Designing a minibinder against a DUF2141 protein

The target is a DUF2141 domain-containing protein from Pseudomonadota. Its binding site combines largely nonpolar strand residues with surrounding loops that carry several arginines and lysines.

Target sequence: MQEPITMTRTLVLLFSVATVTSSLAADLDVRLTRVANDKGQILVAVFDSEDGWDGRAKARAAQRVDASKGQVDLRFPDLEPGRYGVLVMHDENGNGTLDKTVLGIPKEGYGFSNNPRLMRRARFDEAVFELPEGGNRIEVEMR

Starting binder, 66 residues: DDLTEEQRLNLIDMGVTPIIIFYKNGLYDGDFEDALRKYLKENLGPDDPLVQKKFDKAREIYEENQ

The two are predicted to dock like this:
């Protein structure tokens, strides 16, 4: 193929070109499983920091969607590749809180990325995962 | 077969952070302090001295980096 540009140092490298690296968009798909029922709303937040995870700063993104029994799929578009944690809550009655049983055990569903088995809130380092260039899908098992 | 006091308080705290998070990120209408106070009173008992203590701590966190 002929050279269209004859005055450059060539080649650059040409480039010089577009140096596109971590600027590629990364979509995060979140599949929720074991959703107990279709009541109320599912709330999902995506965090790129421990401060966000702990409530000291805003989440990177968050969504509120209608609940469906069994499985719910969500997409968070246009994230950067990097480290993230995901928190899920099923607010069955729209009260904005996690209802409890008589014994104080959470009555409404919740979940964390990496599906840790805990009787407490996961720390960010327990929930964090890598989102590669081009995106990925994670599965969060509701409890 | 019963939870320890530490385990019970951990489970109650598990519900505090989502209230902070989802109100801070605009997913609920209404007043954060009202929702938090209602949650704490319902789970600890309306006269428990921990209600005010946990409320004050959670409000401090909520007010950070608005």
């Amino acid at each position: 193929m002929q050279e269209p540009i004859t005055m450059t140092r060539t080649l650059v490298l040409l480039f010089s070109v577009a140096t596109v690296t971590s600027s590629l968009a990364a979509d995060l798909d979140v599949r929720l499983t074991r959703v107990a029922n279709d009541k109320g709303q599912i709330l999902v937040a995506v965090f790129d920091s421990e401060d966000g995870w702990d409530g000291r700063a805003k989440a990177r993104a968050a969504q509120r969607v209608d609940a469906s029994k069994g499985q719910v799929d969500l997409r968070f578009p246009d994230l950067e590749p990097g480290r993230y944690g995901v928190l899920v809550m099923h607010d069955e009655n729209g009260n904005g809180t996690l209802d409890k049983t008589v014994l104080g055990i959470p009555k409404e569903g919740y979940g964390f990325s990496n599906n840790p088995r805990l009787m407490r809130r996961a720390r960010f380092d327990e929930a964090v995962f890598e989102l590669p260039e081009g995106g990925n899908r994670i599965e969060v098992e509701m409890r | 077969d019963d939870l320890t006091e530490e385990q019970r308080l951990n489970l109650i705290d598990m519900g505090v952070t989502p209230i902070i998070i989802f109100y801070k990120n605009g997913l609920y209408d209404g007043d954060f302090e009202d929702a938090l106070r209602k949650y704490l009173k319902e789970n600890l008992g309306p006269d428990d001295p921990l209600v005010q203590k946990k409320f004050d701590k959670a409000r401090e966190i909520y007010e950070e980096n608005q």

All structures and changes in binding here are a computational model's estimates, not measurements. Each step alters the working design, the best so far. Substitutions are always in the binder, and target residues are labelled as such.

1. M14, in helix 1, packs against target Y110, F112, R120 and R121. L27, in the following loop, touches target L43, A62 and Q63, and its backbone hydrogen-bonds to target R64. What does M14L/L27E do? Prediction: Affinity decreases sharply, so the starting design stays. L14 keeps only target Y110 and R121, and E27 only target A62. Lost packing probably matters, though the two substitutions cannot be separated.

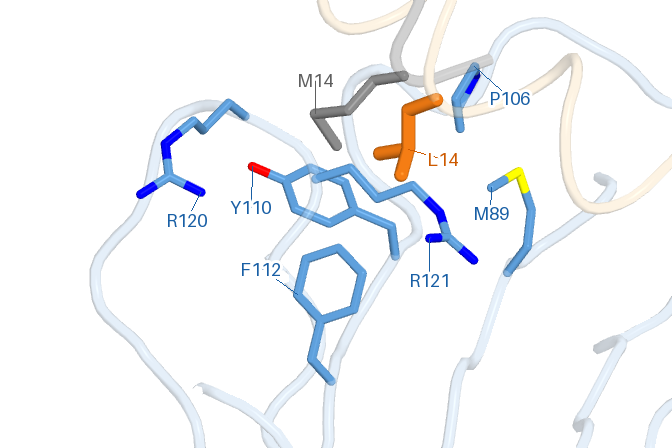
M14L near target Y110, F112, R120 and R121, with the old side chain gray, the new one orange and target residues blue. Dashes in these pictures mark polar contacts in a single prediction; the text follows the consensus of the predictions, so the two can differ.

2. I19, in helix 1, rests on target T97. How does I19S fare? Prediction: The variant is far less likely to bind, by the model, and is dropped. The binder shifts, S19 meets target V102, and binder I20 and K24 lose contacts with the target's G55–K58 loop. Small, polar serine may be unable to hold the helix as isoleucine does.

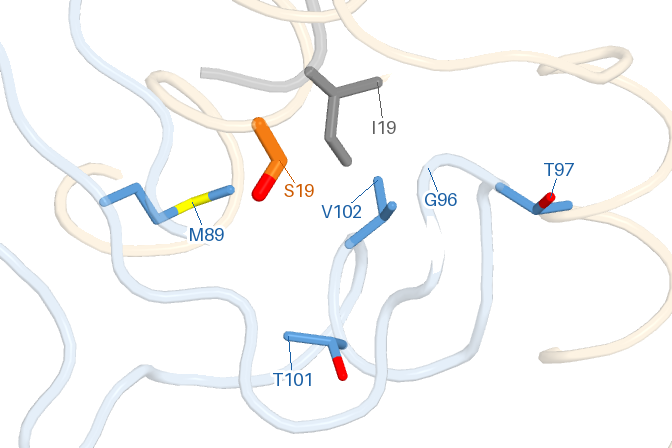
I19S near target T97 and V102.

3. L11, in helix 1, grazes target G104, P106 and M119. Loop residue Y28 touches target L43 and G96 and hydrogen-bonds to target D91. What follows from L11F/Y28L? Prediction: The pair is superior by the score and enters the working design. F11 packs against target I105, P106 and M119, while L28 keeps tyrosine's packing without the hydrogen bond. The ring plausibly covers its nonpolar patch better, but either substitution could be responsible.

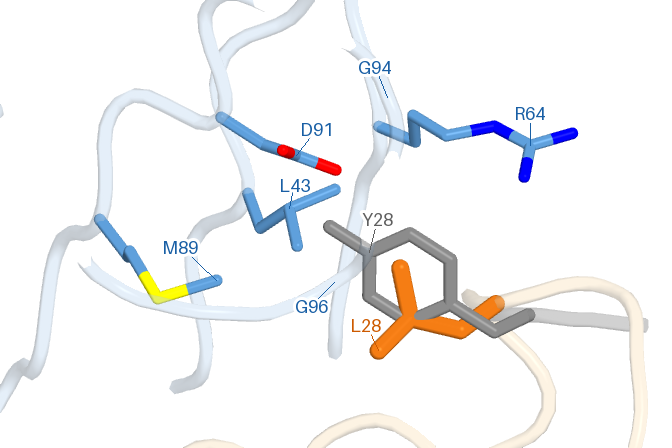
Y28L near target L43, D91 and G96.

4. L3, near the N-terminus, brushes target L103 and I105, and N10, in helix 1, brushes target M119 and R120. Does L3F/N10S matter? Prediction: Affinity is about the same, and neither is kept. F3 packs more firmly on the same partners, S10 stays marginal, and binder M14 loses target F112. These small changes may cancel.

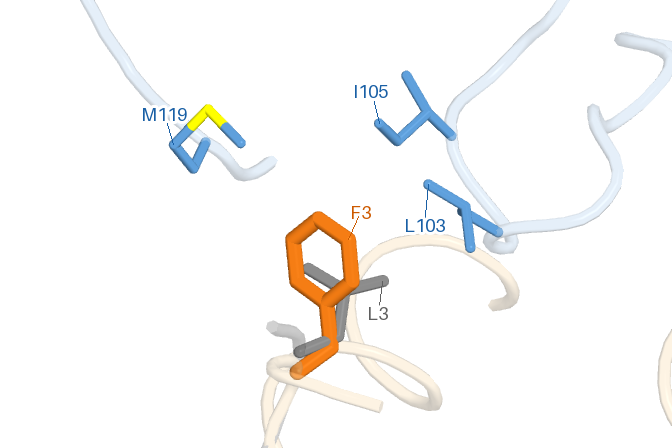
L3F near target L103 and I105.

5. Y39, in helix 2, lies against target T97. What happens with Y39F? Prediction: The two designs are level by the score, so tyrosine stays. F39 makes the same contact, suggesting that the hydroxyl contributes little.

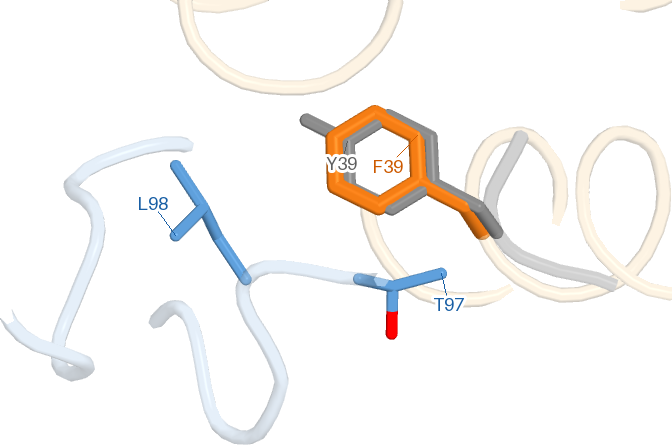
Y39F near target T97 and L98.

6. Y23, in helix 1, has no lasting contact with the target. What is the effect of Y23H? Prediction: Binding is about as likely as before, and the substitution is set aside. Histidine also makes no steady contact, which probably explains the tolerance.

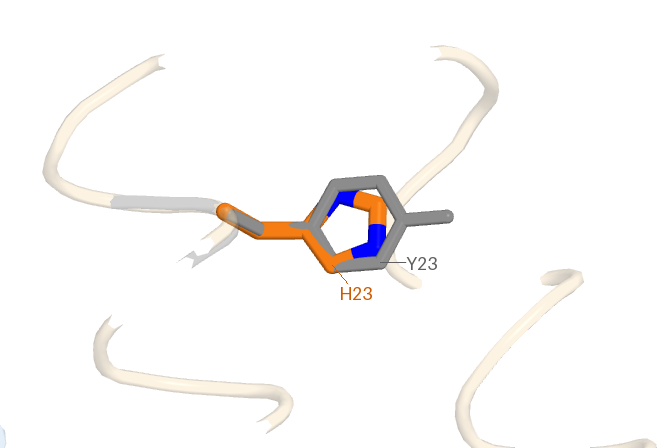
Y23H, with no target residue close enough to draw.

7. L3 lightly touches target L103 and I105, while K24, in helix 1, packs against target A57 and K58. How does L3V/K24L compare? Prediction: It is inferior by the score and is discarded. Both new side chains only skim the target, and binder E64 loses its salt bridge to target R56. Branched leucine may fit this loop less well than flexible lysine, though valine could share the blame.

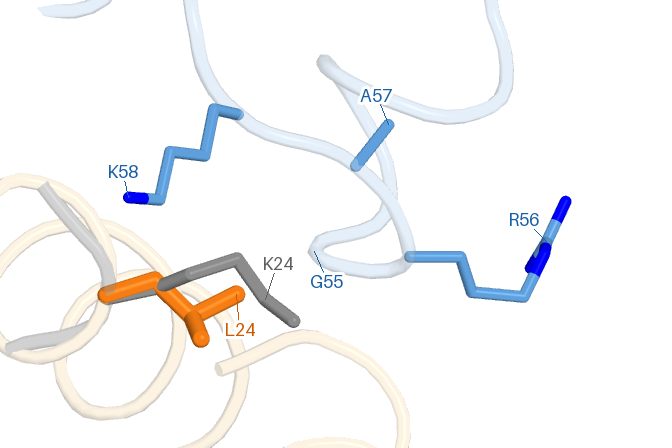
K24L near target G55, A57 and K58.

8. P18, in helix 1, just reaches target M89. What does P18H bring? Prediction: Affinity increases, and H18 joins the working design. Histidine packs against target L87, F112 and R121 and hydrogen-bonds to that arginine, although a few contacts elsewhere fade. Its ring likely fills space that proline leaves open, and removing a proline may also steady the helix.

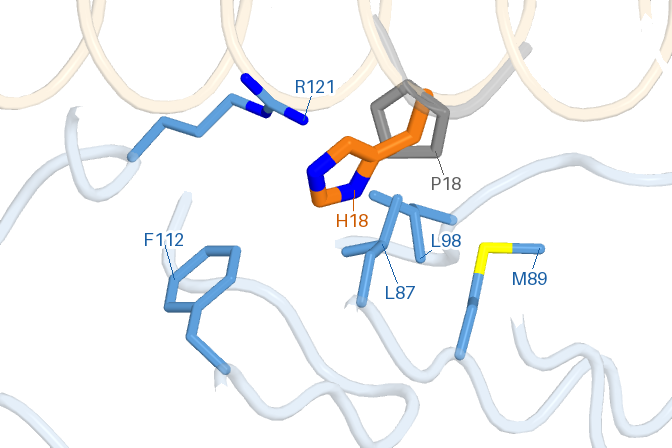
P18H near target L87, F112 and R121.

9. L27 touches target L43, A62 and Q63, with a backbone hydrogen bond to target R64. Where does L27R lead? Prediction: The model finds binding about equally likely, and leucine remains. R27 gives up target L43 but keeps the other contacts and adds a hydrogen bond to the backbone of target A62. The new bond may offset the lost packing.

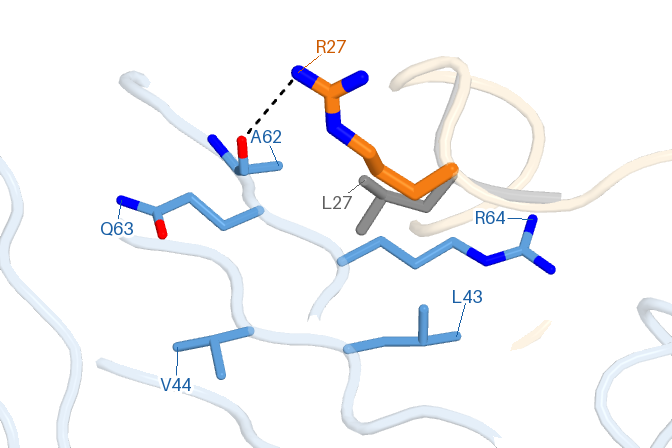
L27R near target L43, A62, Q63 and R64.

10. F11 rests on target P106 and M119, and M14 on target Y110, F112 and R121. What comes of F11D/M14I? Prediction: Affinity decreases, and the pair is rejected. D11 retains only target P106, while I14 leaves both aromatic rings and touches target R120 and R121. A short, charged side chain seems ill suited to the nonpolar patch at position 11, but its effect is not isolated.

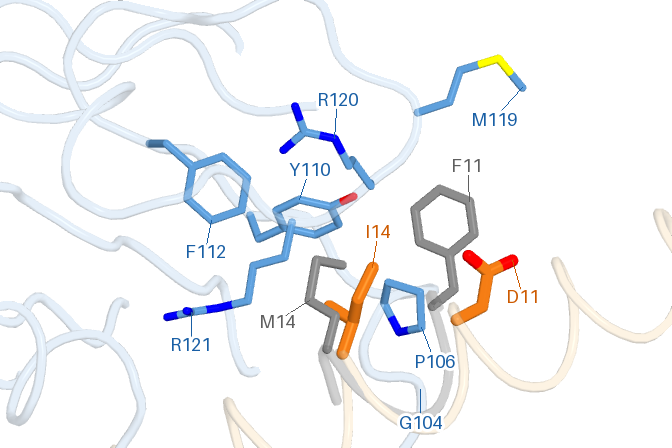
F11D/M14I near target P106, Y110, F112, M119 and R121.

11. N43, in helix 2, barely reaches target K100. Does N43Q change anything? Prediction: Affinity holds steady, so N43 stays. The longer glutamine packs against that lysine, but contact with a flexible, charged side chain is probably worth little here.

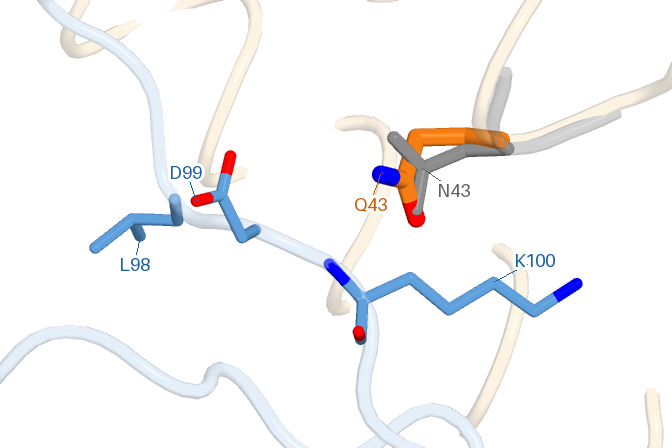
N43Q near target K100.

12. I21, in helix 1, packs against target F47 and L87. How does I21N do? Prediction: It is comparable by the score and is not adopted. N21 keeps both contacts and hydrogen-bonds to target R121 and the backbone of target G52. These bonds may repay the cost of placing a polar group against nonpolar residues.

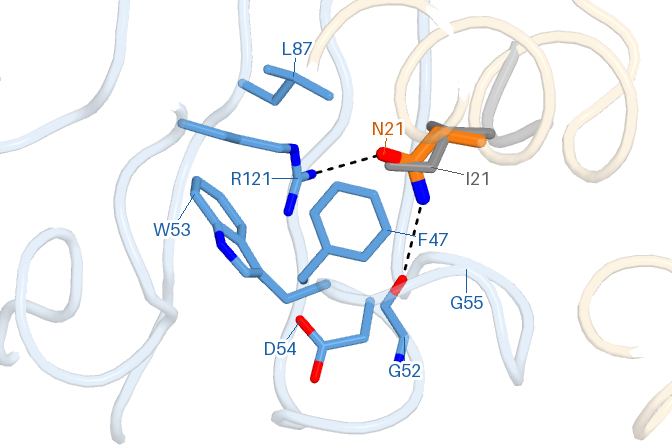
I21N near target F47, G52, L87 and R121.

13. L3 now packs against target I105. What results from L3W? Prediction: The variant is neither more nor less likely to bind, by the model, so leucine stays. Tryptophan lies on target P106 and M119 instead, apparently trading one nonpolar contact for another.

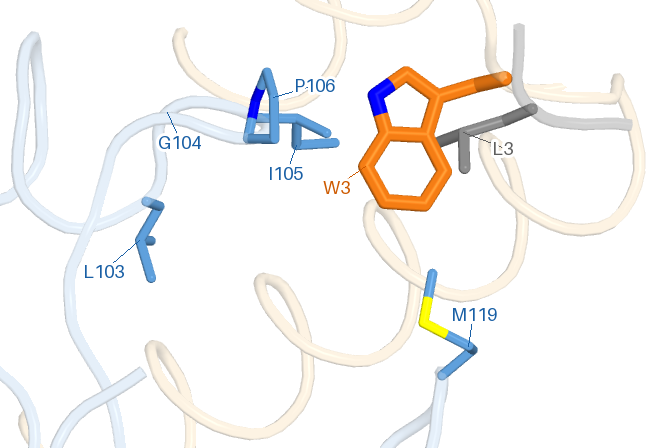
L3W near target I105, P106 and M119.

14. E64, near the C-terminus, packs against target R56 and forms a salt bridge with it. What does E64I do? Prediction: Affinity is essentially unchanged, and E64 is retained. Isoleucine keeps the packing without the charge, so the salt bridge appears dispensable. Its loss alone is therefore unlikely to explain step 7.

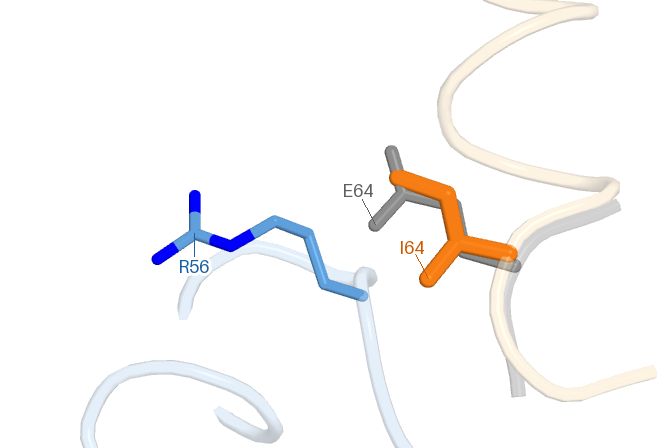
E64I near target R56.

15. M14 touches target Y110, F112 and R121, and I61, in helix 3, touches target G55 and R56. How does M14A/I61T fare? Prediction: By the score it roughly ties the working design, which stays. A14 keeps only target R121, and T61 only target R56. The contacts do not explain this tolerance, but it points toward L27E and F11D as the costlier substitutions in steps 1 and 10. That is uncertain, since alanine differs from leucine and isoleucine, and step 1 lacked H18.

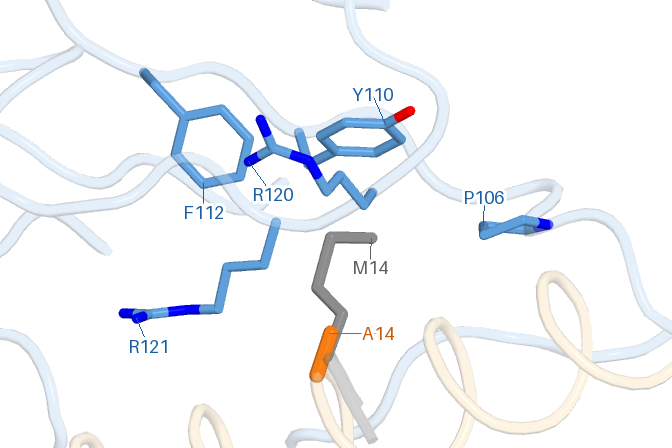
M14A near target Y110, F112 and R121.

16. F11 packs against target P106 and M119. What is the effect of F11W? Prediction: Affinity barely moves, and phenylalanine remains. W11 keeps those partners and also reaches target I105, Y110 and R120. Phenylalanine may already cover the useful part of the patch.

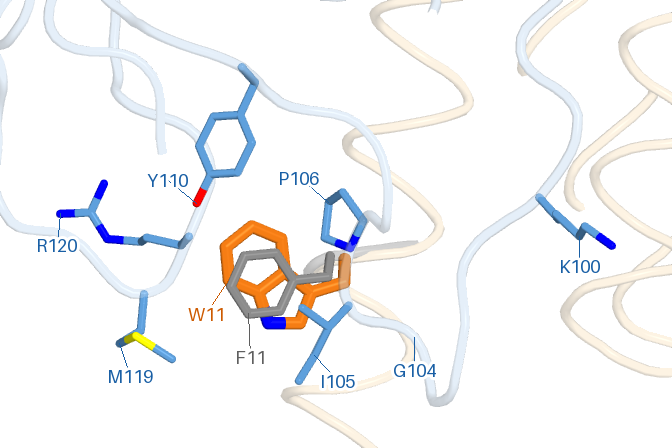
F11W near target I105, P106, Y110, M119 and R120.

17. I21 lies on target F47 and L87, and K24 on target A57 and K58. What happens with I21D/K24R? Prediction: The variant is less likely to bind, by the model, and is dropped. Both positions keep their packing and hydrogen-bond to the backbone of target G55, and D21 forms a salt bridge with target R121. However, binder I61 loses target G55, and binder E64 loses target R56. Burying a charge may cost more than the neutral asparagine of step 12, or replacing K24 may disturb the fit against the loop.

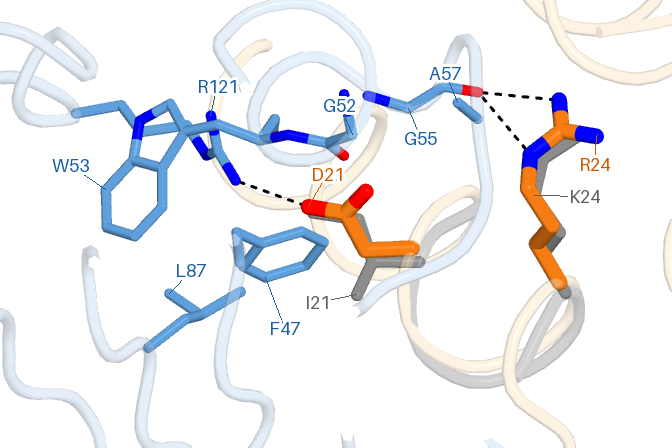
I21D/K24R near target F47, G55, A57, L87 and R121.

The best design overall comes from step 8 and carries L11F/P18H/Y28L. Its predicted affinity is far higher than that of the start, and the model is confident in its interface.

Final sequence: DDLTEEQRLNFIDMGVTHIIIFYKNGLLDGDFEDALRKYLKENLGPDDPLVQKKFDKAREIYEENQ

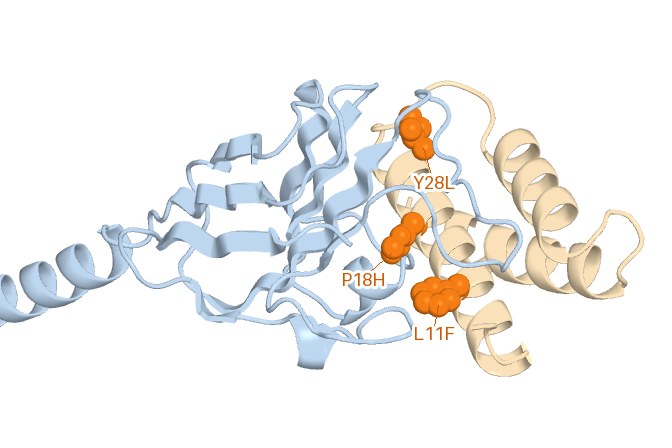
The final complex, with the target pale blue, the binder pale orange and the side chains that differ from the start as orange spheres.

For this target, the predictions favor an interface carried by binder helix 1 and the loop after it. They favor histidine over proline at 18, packing on target L87 and F112 and bonding to target R121, and an aromatic ring at 11 against target P106 and M119. Position 21 takes isoleucine or neutral asparagine beside target F47 and L87. Position 27 takes leucine or arginine, and leucine serves at 28. Binder F22 and N25 also contact the target's strands and loop, but were never varied. Positions 3, 14, 23, 39, 43, 61 and 64 each tolerate at least one replacement.

The predictions argue most directly against serine in place of I19. They also caution against acidic residues at 11, 21 and 27 and against replacing K24, although each of these is tested only alongside another substitution. Extra contacts at the margins bring no clear predicted gain.